# Study Guide: A Nanobody on a Ubiquitin-like Domain

The target is a ubiquitin-like domain-containing protein from Percomorphaceae, a group of spiny-rayed fishes. Its binding site poses a mixed chemical problem. Greasy and aromatic side chains ask for nonpolar contact, while a cluster of mostly positive residues beside them asks for something polar or negatively charged. A binder has to satisfy both at once. Treat every structure and every binding outcome here as computed, not measured.

Target sequence: MGEIYQVVVQDFTGKKICIDLCHTEEEMQRFTVGQLKEKITEKLPEAAGKLREEIRLTFADKRLEGDTSLLSEYGIHHLSIIWMVTIPVTSHM

Starting nanobody: EVQLQASGGGFVQPGGSLRLSCAASGASLRNSIIGWFRQAPGKEREFVSAILILEREVHYYADSVKGRFTISRDNSKNTVYLQMNSLRAEDTATYYCAWGSLFGPSAGPKYWGQGTQVTVSS

In silico complex, binder last:
């Protein structure tokens, strides 16, 4: 049985997406906001195929800013619930 | 301290229209989400529509209302509107608006207004 660290990403419609992050506490302590966004993007449909949507995340009362910032700096742990909004980037026709 | 007042409900025949308003006080609509939800007797509350208010607006709709409902706001007011067209009997419900900061708690919309009744009947 392997350990797995996960978070739950929830949007404003009530949809929840469970994101698998890593398998050790040491990895979890070093996991970044940018890495989380990459994991989330893997589960989203590709919009237009040319531009990706901007993902904005908050946990508790804090915006997760800076892709190199650590999730642990925000107090995010296994099964934390993270609020997400996706903002379509304007695409060319 | 954040207070929401939903209004504009009423009785209407199938095919008719209503416009709901959600007036907010105690908070700015900037960097926030305002959503409309509805609950019919004996059913769970369901999502209807939401507006994200950033440097531009992003609009979301449940599949059951796409093409019939339009969410909007007045930039000069702290008010969000839901224009409901082509109403059907299944749209009968108490409609609630809810507000949350995009940078607030992770549990979704945080503040809820009292509902306004929409009844679609012959």
């Amino acid at each position: 049985m392997g350990e797995i660290y996960q978070v739950v990403v929830q949007d404003f419609t009530g949809k929840k997406i469970c994101i698998d992050l890593c398998h050790t506490e040491e990895e979890m302590q070093r996991f970044t906001v940018g890495q989380l966004k990459e994991k989330i993007t893997e589960k989203l449909p590709e919009a237009a195929g040319k531009l990706r949507e901007e993902i904005r995340l908050t946990f508790a009362d804090k915006r997760l800013e800076g892709d190199t910032s650590l999730l642990s700096e925000y107090g995010i742990h296994h099964l934390s619930i993270i609020w997400m909004v996706t903002i379509p980037v304007t695409s060319h026709m | 301290e954040v207070q929401l007042q939903a209004s504009g409900g009423g009785f209407v025949q199938p095919g008719g229209s209503l416009r709901l308003s959600c007036a907010a006080s105690g908070a700015s609509l900037r960097n926030s989400i305002i959503g409309w939800f509805r609950q019919a007797p004996g059913k769970e509350r369901e999502f209807v529509s939401a507006i994200l208010i950033l440097e531009r607006e992003v609009h979301y709709y449940a599949d059951s209302v796409k093409g019939r409902f339009t969410i909007s706001r007045d930039n000069s007011k702290n008010t969000v509107y839901l224009q409901m067209n082509s109403l059907r009997a299944e749209d009968t419900a108490t409609y609630y608006c809810a507000w949350g900061s995009l940078f607030g708690p992770s549990a979704g919309p945080k503040y809820w207004g009292q509902g306004t009744q929409v009844t679609v009947s012959s």

Both chains are numbered sequentially from the first residue shown. On the target, F12, I81, W83, V85 and I87 supply much of the nonpolar surface, and R56, K62 and R63 supply positive charge, with D61 among them. In the starting model, the binder's I33, F47 and A50 sit against F12, L52 and L54 against I87, and L102 against V85. The side chains of the binder's R56 and Y60 hydrogen-bond to the backbone of P88 and T86.

Each round makes its change on the best design so far, called the baseline. Try to answer each problem before reading its solution.

## Round 1: I33→V/L102→K

Problem: I33, in CDR1, packs on the target's F12, and L102, in CDR3, packs on V85. Is I33→V/L102→K harmful or helpful?

Solution: Harmful, apparently; the variant is predicted to bind less well, and the baseline stays as it was. The model gives no reliable placement for either new side chain, so new contacts can't be read. One plausible reason is that lysine brings a positive charge to a spot where leucine met nonpolar V85. The two changes are not separated.

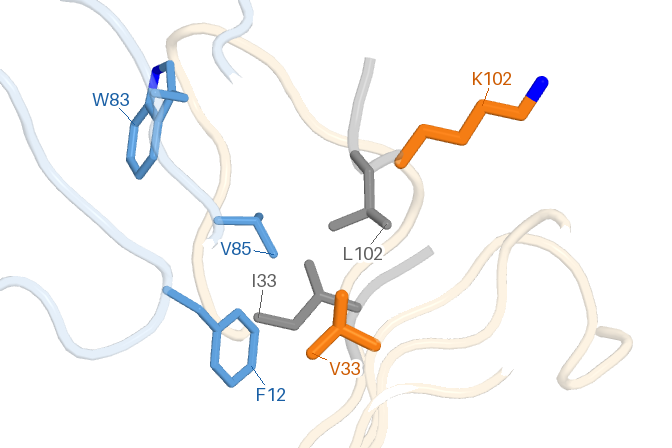
Close-up of I33→V/L102→K, with the old side chains in gray, the new ones in orange and target residues F12, W83 and V85 in blue. The close-ups each come from a single predicted structure, whose polar contacts are dashed; some don't hold up in repeat predictions, and the text doesn't count them.

## Round 2: I53→F/P109→Y

Problem: I53, in CDR2, has no steady contact with the target. P109, in CDR3, only grazes W83. Does I53→F/P109→Y undermine what the baseline already does well against the target?

Solution: No, it builds on it, with a plain predicted gain. Both changes carry forward. F53 still has no steady contact, but Y109 packs on F12 and its side chain hydrogen-bonds to F12's backbone, while the neighboring A107 now packs on W83. Tyrosine probably suits this spot because it joins an aromatic ring to a polar hydroxyl. The contacts point to Y109, though F53 was never tested apart from it.

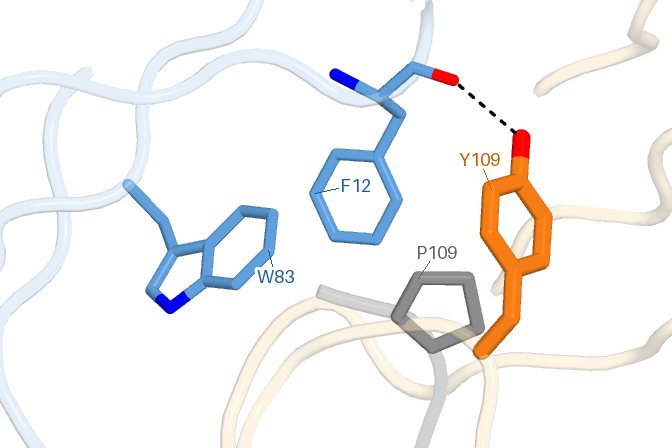
Close-up of P109→Y, with target residues F12 and W83 drawn.

## Round 3: L52→Y/F103→I

Problem: In the new baseline, L52 in CDR2 packs on V85, and F103 in CDR3 packs on T58 and R63. Rate L52→Y/F103→I as a modification to the binder's binding.

Solution: Harmful, most likely; the baseline is kept. Y52 gains contact with F12, keeps V85 and hydrogen-bonds to T86's backbone, but the binder's Y60 loses its own bond to that backbone. I103 merely brushes D61. The new bond may simply replace the old one, while the smaller I103 gives up contact. The round can't say which change costs more.

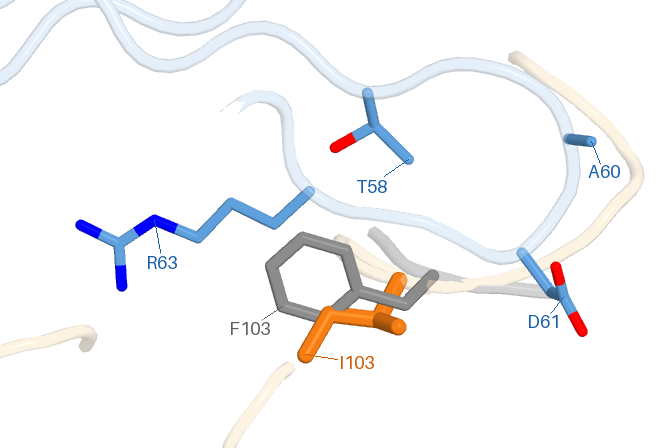
Close-up of F103→I, with target residues T58, A60, D61 and R63 drawn.

## Round 4: L52→F

Problem: L52 still packs on V85, and this time it changes alone. Would you expect L52→F to loosen this binder's hold on the target?

Solution: Yes, it loosens in the prediction, and the baseline remains. F52 packs on both F12 and V85, one residue more than leucine reached. The contacts therefore don't explain the loss; the ring's extra bulk may carry a cost they don't show.

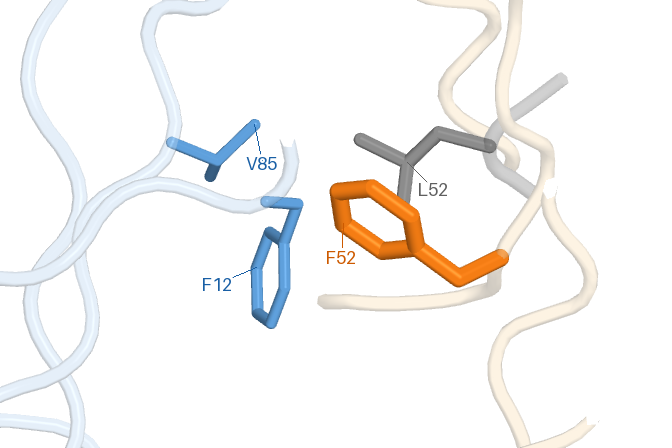
Close-up of L52→F, with target residues F12 and V85 drawn.

## Round 5: F103→S

Problem: F103 packs on T58 and R63. Serine is small and polar. Summarise the binding consequence of the F103→S variant for the target.

Solution: Unaltered binding, as far as the prediction can tell, so the change is not adopted. S103 only grazes A60 and D61, and the backbone of L102 loses its hydrogen bond to T58. Meanwhile I33 gains packing on W83, which may offset some of what the small side chain gives up.

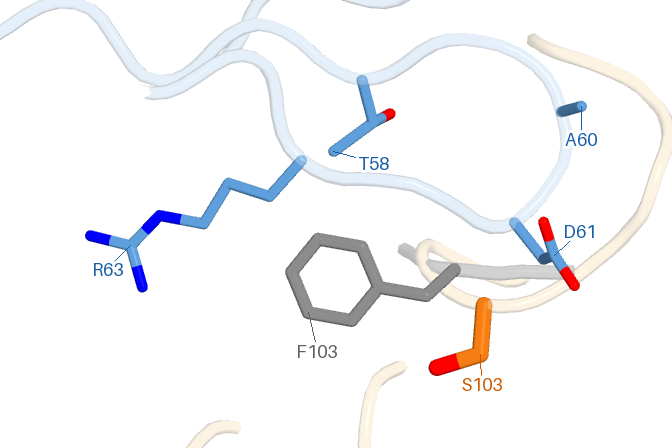
Close-up of F103→S, with target residues T58, A60, D61 and R63 drawn.

## Round 6: L52→I/G108→T

Problem: L52 packs on V85, and G108, in CDR3, lightly touches W83. Assuming the L52→I/G108→T variant were built, would it beat the baseline at binding the target?

Solution: Probably not; they'd be even, and the baseline stands. I52 keeps the packing on V85, and T108 makes only slight contact with Q10 and W83. Elsewhere, the binder's E55 packs on the target's R56 and I87, and the binder's R56 also packs on I87. Isoleucine is about as large and nonpolar as leucine, which fits the level result.

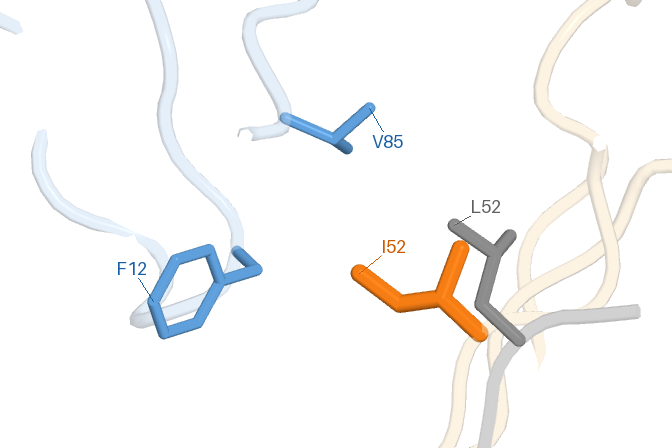
Close-up of L52→I, with target residues F12 and V85 drawn.

## Round 7: V58→R/G104→E

Problem: V58, in CDR2, packs on P88. G104, in CDR3, shares a backbone-to-backbone hydrogen bond with A60. Is V58→R/G104→E harmful or helpful?

Solution: Harmful, apparently, and the baseline holds. R58 still packs on P88, but E104 has no steady contact and the bond to A60 is gone. The whole pose shifts. The binder's E55 loses its salt bridge with the target's R56, and the binder's R56 loses its bond to P88's backbone. Two larger, charged side chains may not fit where small, uncharged ones sat, though their effects can't be separated.

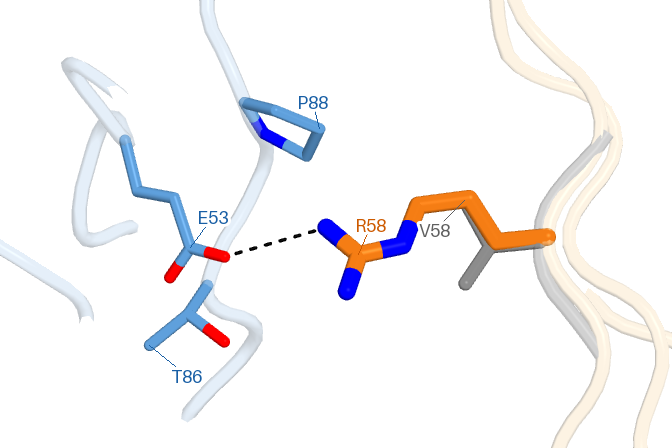
Close-up of V58→R, with the old binder laid onto the new pose and target residues E53, T86 and P88 drawn.

## Round 8: P105→T

Problem: P105, in CDR3, has no steady contact with the target. Does P105→T undermine what the baseline already does well against the target?

Solution: No, it builds on it, and the predicted gain is large. The change carries forward. T105 makes no steady contact either. Instead, I33 packs on W83, L52 on I87 and L102 on V85. The benefit seems to be indirect, but the contacts don't show how threonine produces it.

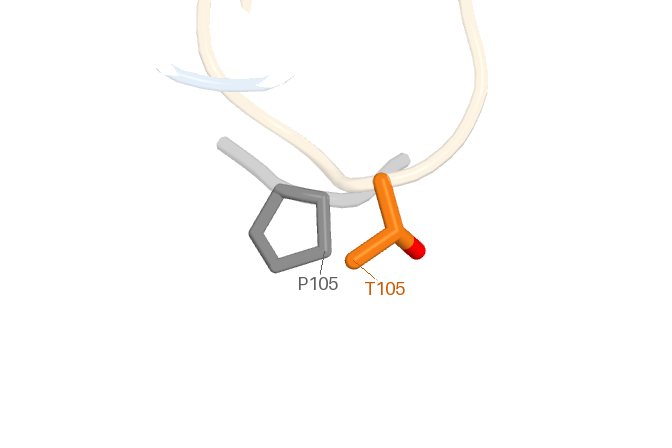
Close-up of P105→T, where no target residue is close enough to be drawn.

## Round 9: L54→Y/S106→P

Problem: L54, in CDR2, packs on I87. S106, in CDR3, has no steady contact. Rate L54→Y/S106→P as a modification to the binder's binding.

Solution: Beneficial, most likely, by a plain margin, and both changes join the baseline. Y54 packs on the target's R56 and R63 and hydrogen-bonds to R63, while P106 grazes I81. F37 now packs on G14, A107 packs on Q10, and the backbone of S101 hydrogen-bonds to W83, although L102 no longer packs on V85. Tyrosine's polar, aromatic side chain plausibly suits the arginines better than leucine does, but the share owed to P106 is unknown.

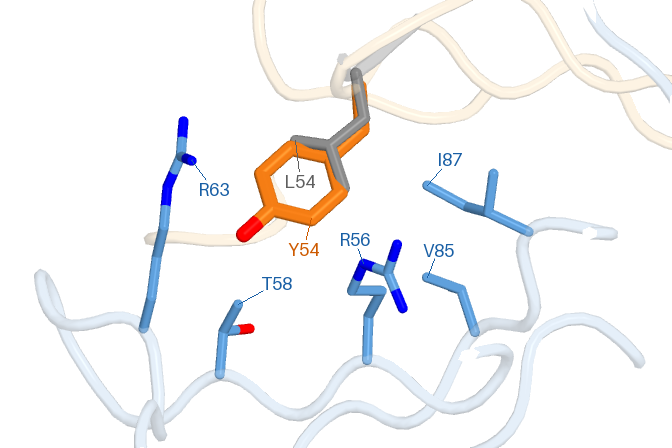
Close-up of L54→Y, with target residues R56, T58, R63, V85 and I87 drawn.

## Round 10: L102→F/Y109→F

Problem: L102 packs on W83, and its backbone hydrogen-bonds to T58. Y109 packs on F12, G14 and W83, and its side chain hydrogen-bonds to F12's backbone. Would you expect L102→F/Y109→F to loosen this binder's hold on the target?

Solution: Yes, it loosens, and by a large predicted margin; the baseline stays. F102 gains broad packing, on R56, L57, T58, W83 and V85, and keeps the backbone bond. F109 holds only G14. Phenylalanine lacks tyrosine's hydroxyl, so the lost bond to F12 is a likely contributor, though the paired change leaves this open.

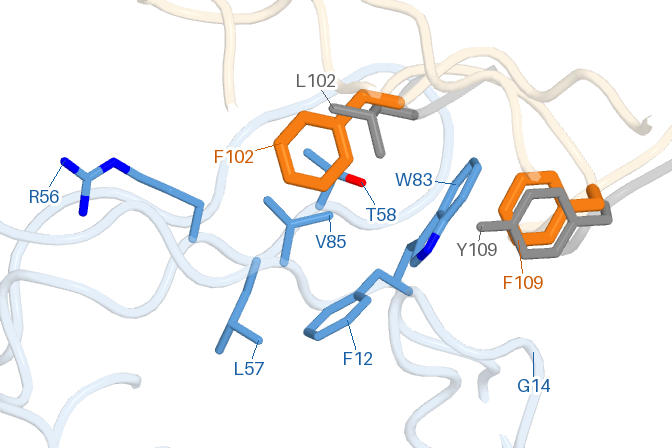
Close-up of L102→F/Y109→F, with target residues F12, G14, R56, L57, T58, W83 and V85 drawn.

## Round 11: Y54→D/L102→F

Problem: Y54 packs on the target's R56 and R63 and hydrogen-bonds to R63. L102 packs on W83 and bonds to T58 through its backbone. Summarise the binding consequence of the Y54→D/L102→F variant for the target.

Solution: Greatly reduced binding, by prediction, so neither change is kept. D54 forms salt bridges with both arginines, yet F102 packs only on T58, and I33, F37 and L52 lose their contacts with F12, G14 and V85 respectively. New charge pairing apparently doesn't repay the lost nonpolar contact. Which change causes the losses is unresolved.

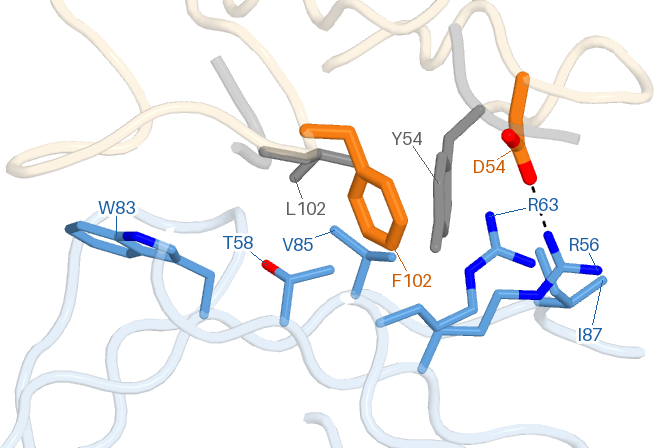
Close-up of Y54→D/L102→F, with target residues R56, T58, R63, W83, V85 and I87 drawn.

## Round 12: A50→W/R56→H

Problem: A50, in CDR2, has no steady contact in the current baseline. The binder's R56 packs on I87 and hydrogen-bonds to P88's backbone. Assuming the A50→W/R56→H variant were built, would it beat the baseline at binding the target?

Solution: Probably not; it would fall far short, and the baseline is unchanged. W50 packs on F12 and V85, and H56 keeps the bond to P88 but loses I87. The pose shifts, costing I33 its contact with W83, F37 its contact with G14 and F47 its contact with F12. Tryptophan is far bulkier than alanine and may push neighbors out of place, but histidine could contribute too.

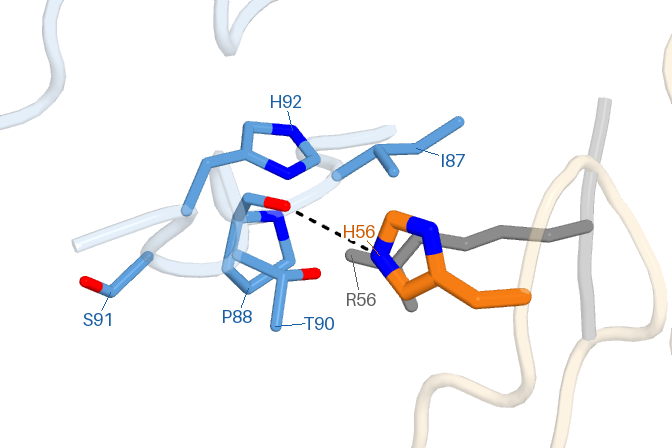
Close-up of R56→H, with target residues I87, P88, T90, S91 and H92 drawn.

## Round 13: E55→R

Problem: E55, in CDR2, packs on the target's R56 and I87 and forms a salt bridge with that arginine. Is E55→R harmful or helpful?

Solution: Harmful, apparently, and severely so; E55 is retained. R55 has no steady contact, Y54 loses its packing on R63, and the binder's R56 and V58 both lose I87. The likely reason is charge: the change swaps an attraction to the target's R56 for a repulsion.

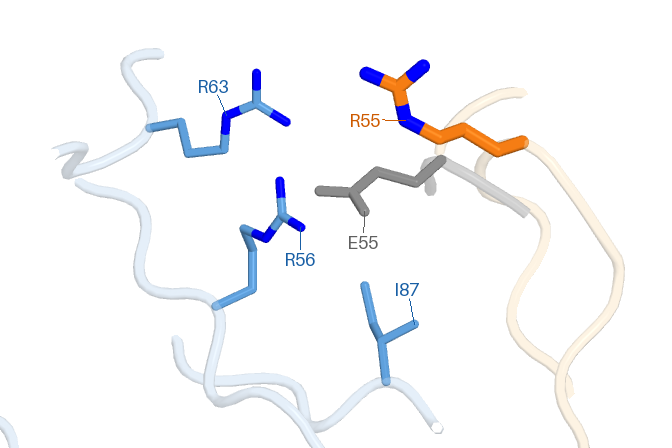
Close-up of E55→R, with target residues R56, R63 and I87 drawn.

## Round 14: A107→L/G108→T

Problem: A107, in CDR3, packs on Q10, I81 and W83. Beside it, G108 lightly touches Q10 and W83. Does A107→L/G108→T undermine what the baseline already does well against the target?

Solution: Yes, it undermines it, by a plain predicted margin, and the baseline goes on unaltered. T108 hydrogen-bonds to Q10 and packs on Q10 and W83, but L107 merely brushes K16. I33 and Y109 lose W83, and F37 loses G14. Leucine may be too large for the place alanine fills, although the pair was not split.

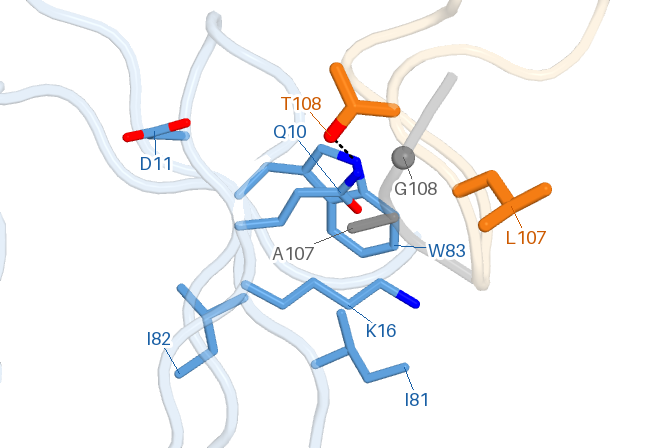
Close-up of A107→L/G108→T, with target residues Q10, D11, K16, I81, I82 and W83 drawn.

## Round 15: L52→E/F103→A

Problem: L52 now packs on V85 and I87, and F103 packs on T58, D61, K62 and R63. Rate L52→E/F103→A as a modification to the binder's binding.

Solution: Harmful, most likely, and heavily so; both original residues stay. The model places neither new side chain reliably, so there are no contacts to interpret. A charged glutamate is a poor match for nonpolar V85 and I87, and alanine is much smaller than phenylalanine. Either could matter.

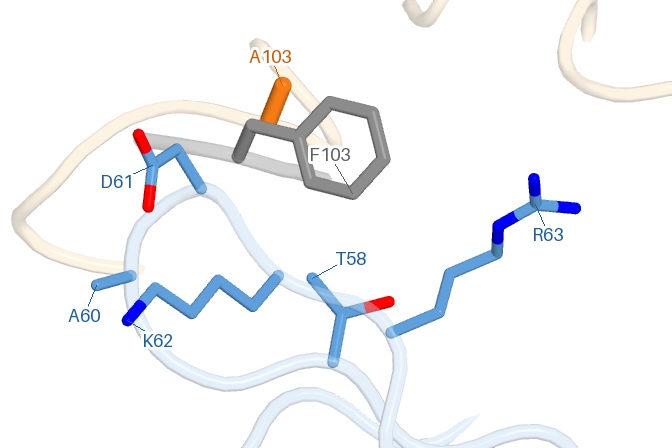
Close-up of F103→A, with target residues T58, A60, D61, K62 and R63 drawn.

## Round 16: F103→L/Y109→A

Problem: F103 packs on T58, D61, K62 and R63. Y109 packs on F12, G14 and W83 and hydrogen-bonds to F12's backbone. Would you expect F103→L/Y109→A to loosen this binder's hold on the target?

Solution: Yes, it loosens greatly in the prediction, and the baseline is kept. L103 just grazes A60 and D61, while A109 keeps only F12. Some neighbors move onto F12 and T86, but E55 and the binder's R56 lose I87. Both new side chains are smaller and lack a ring, which fits the loss of contact without dividing the blame.

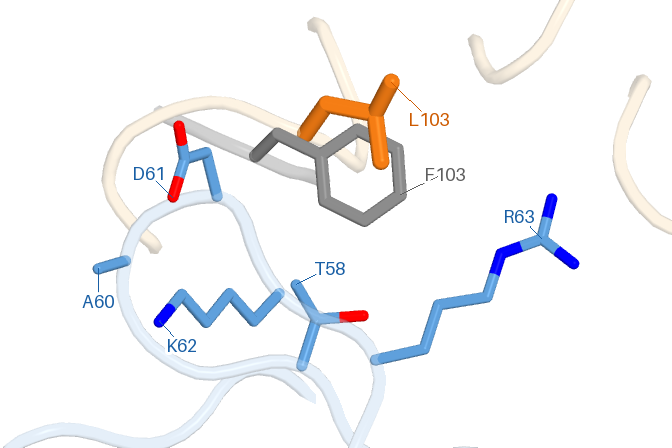
Close-up of F103→L, with target residues T58, A60, D61, K62 and R63 drawn.

## Round 17: Y109→K

Problem: Y109 makes the same contacts with F12, G14 and W83, and now changes alone. Summarise the binding consequence of the Y109→K variant for the target.

Solution: Greatly reduced binding, by prediction, so Y109 stays. K109 only skims W83. The next residue, K110, picks up a hydrogen bond to F12's backbone, and F37 and A50 pack on F12, yet this does not make up the difference. Lysine has no aromatic ring to offer F12 and W83, which probably matters here.

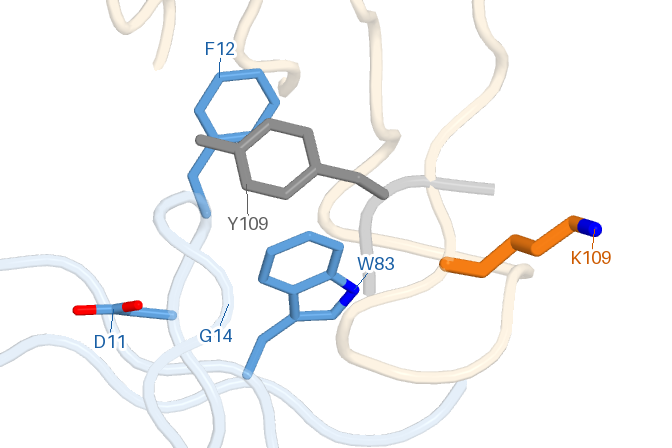
Close-up of Y109→K, with target residues D11, F12, G14 and W83 drawn.

## The Design That Emerges

The best design overall is the one from round 9, carrying I53→F, P109→Y, P105→T, L54→Y and S106→P. It is predicted to bind far better than the start.

Final nanobody: EVQLQASGGGFVQPGGSLRLSCAASGASLRNSIIGWFRQAPGKEREFVSAILFYEREVHYYADSVKGRFTISRDNSKNTVYLQMNSLRAEDTATYYCAWGSLFGTPAGYKYWGQGTQVTVSS

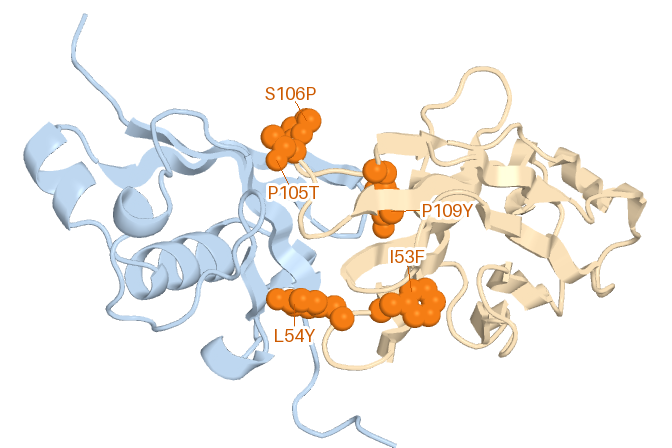
The whole final complex, with the target in pale blue, the binder in pale orange and the side chains that differ from the start as orange spheres.

## What This Target Wants from a Binder

The predictions favor an aromatic side chain with a hydroxyl at position 109, against the target's F12, G14 and W83. Lysine alone there is costly, and phenylalanine and alanine each appear in much weaker pairs. Position 52 favors a mid-sized nonpolar residue facing V85 and I87: isoleucine keeps pace in a pair, phenylalanine alone loses ground, and glutamate belongs to a failing pair.

Near the target's R56 and R63, the predictions favor a negative charge at position 55 and tyrosine at 54. Arginine at 55 is best avoided. Aspartate at 54 shows that salt bridges alone don't guarantee a gain, though it was tested only with L102→F. At 102, leucine outlasts lysine and phenylalanine, but always in pairs.

Position 103 is less settled. Phenylalanine makes the widest contacts, yet serine alone matched it in an earlier baseline, and the poorer results with isoleucine, alanine and leucine all came with second changes. Small residues at 104 and 107 and valine at 58 also look worth keeping, with the same doubt. Finally, threonine at 105 is a reminder to look beyond direct contacts: it touches nothing steadily, yet brings a large predicted gain.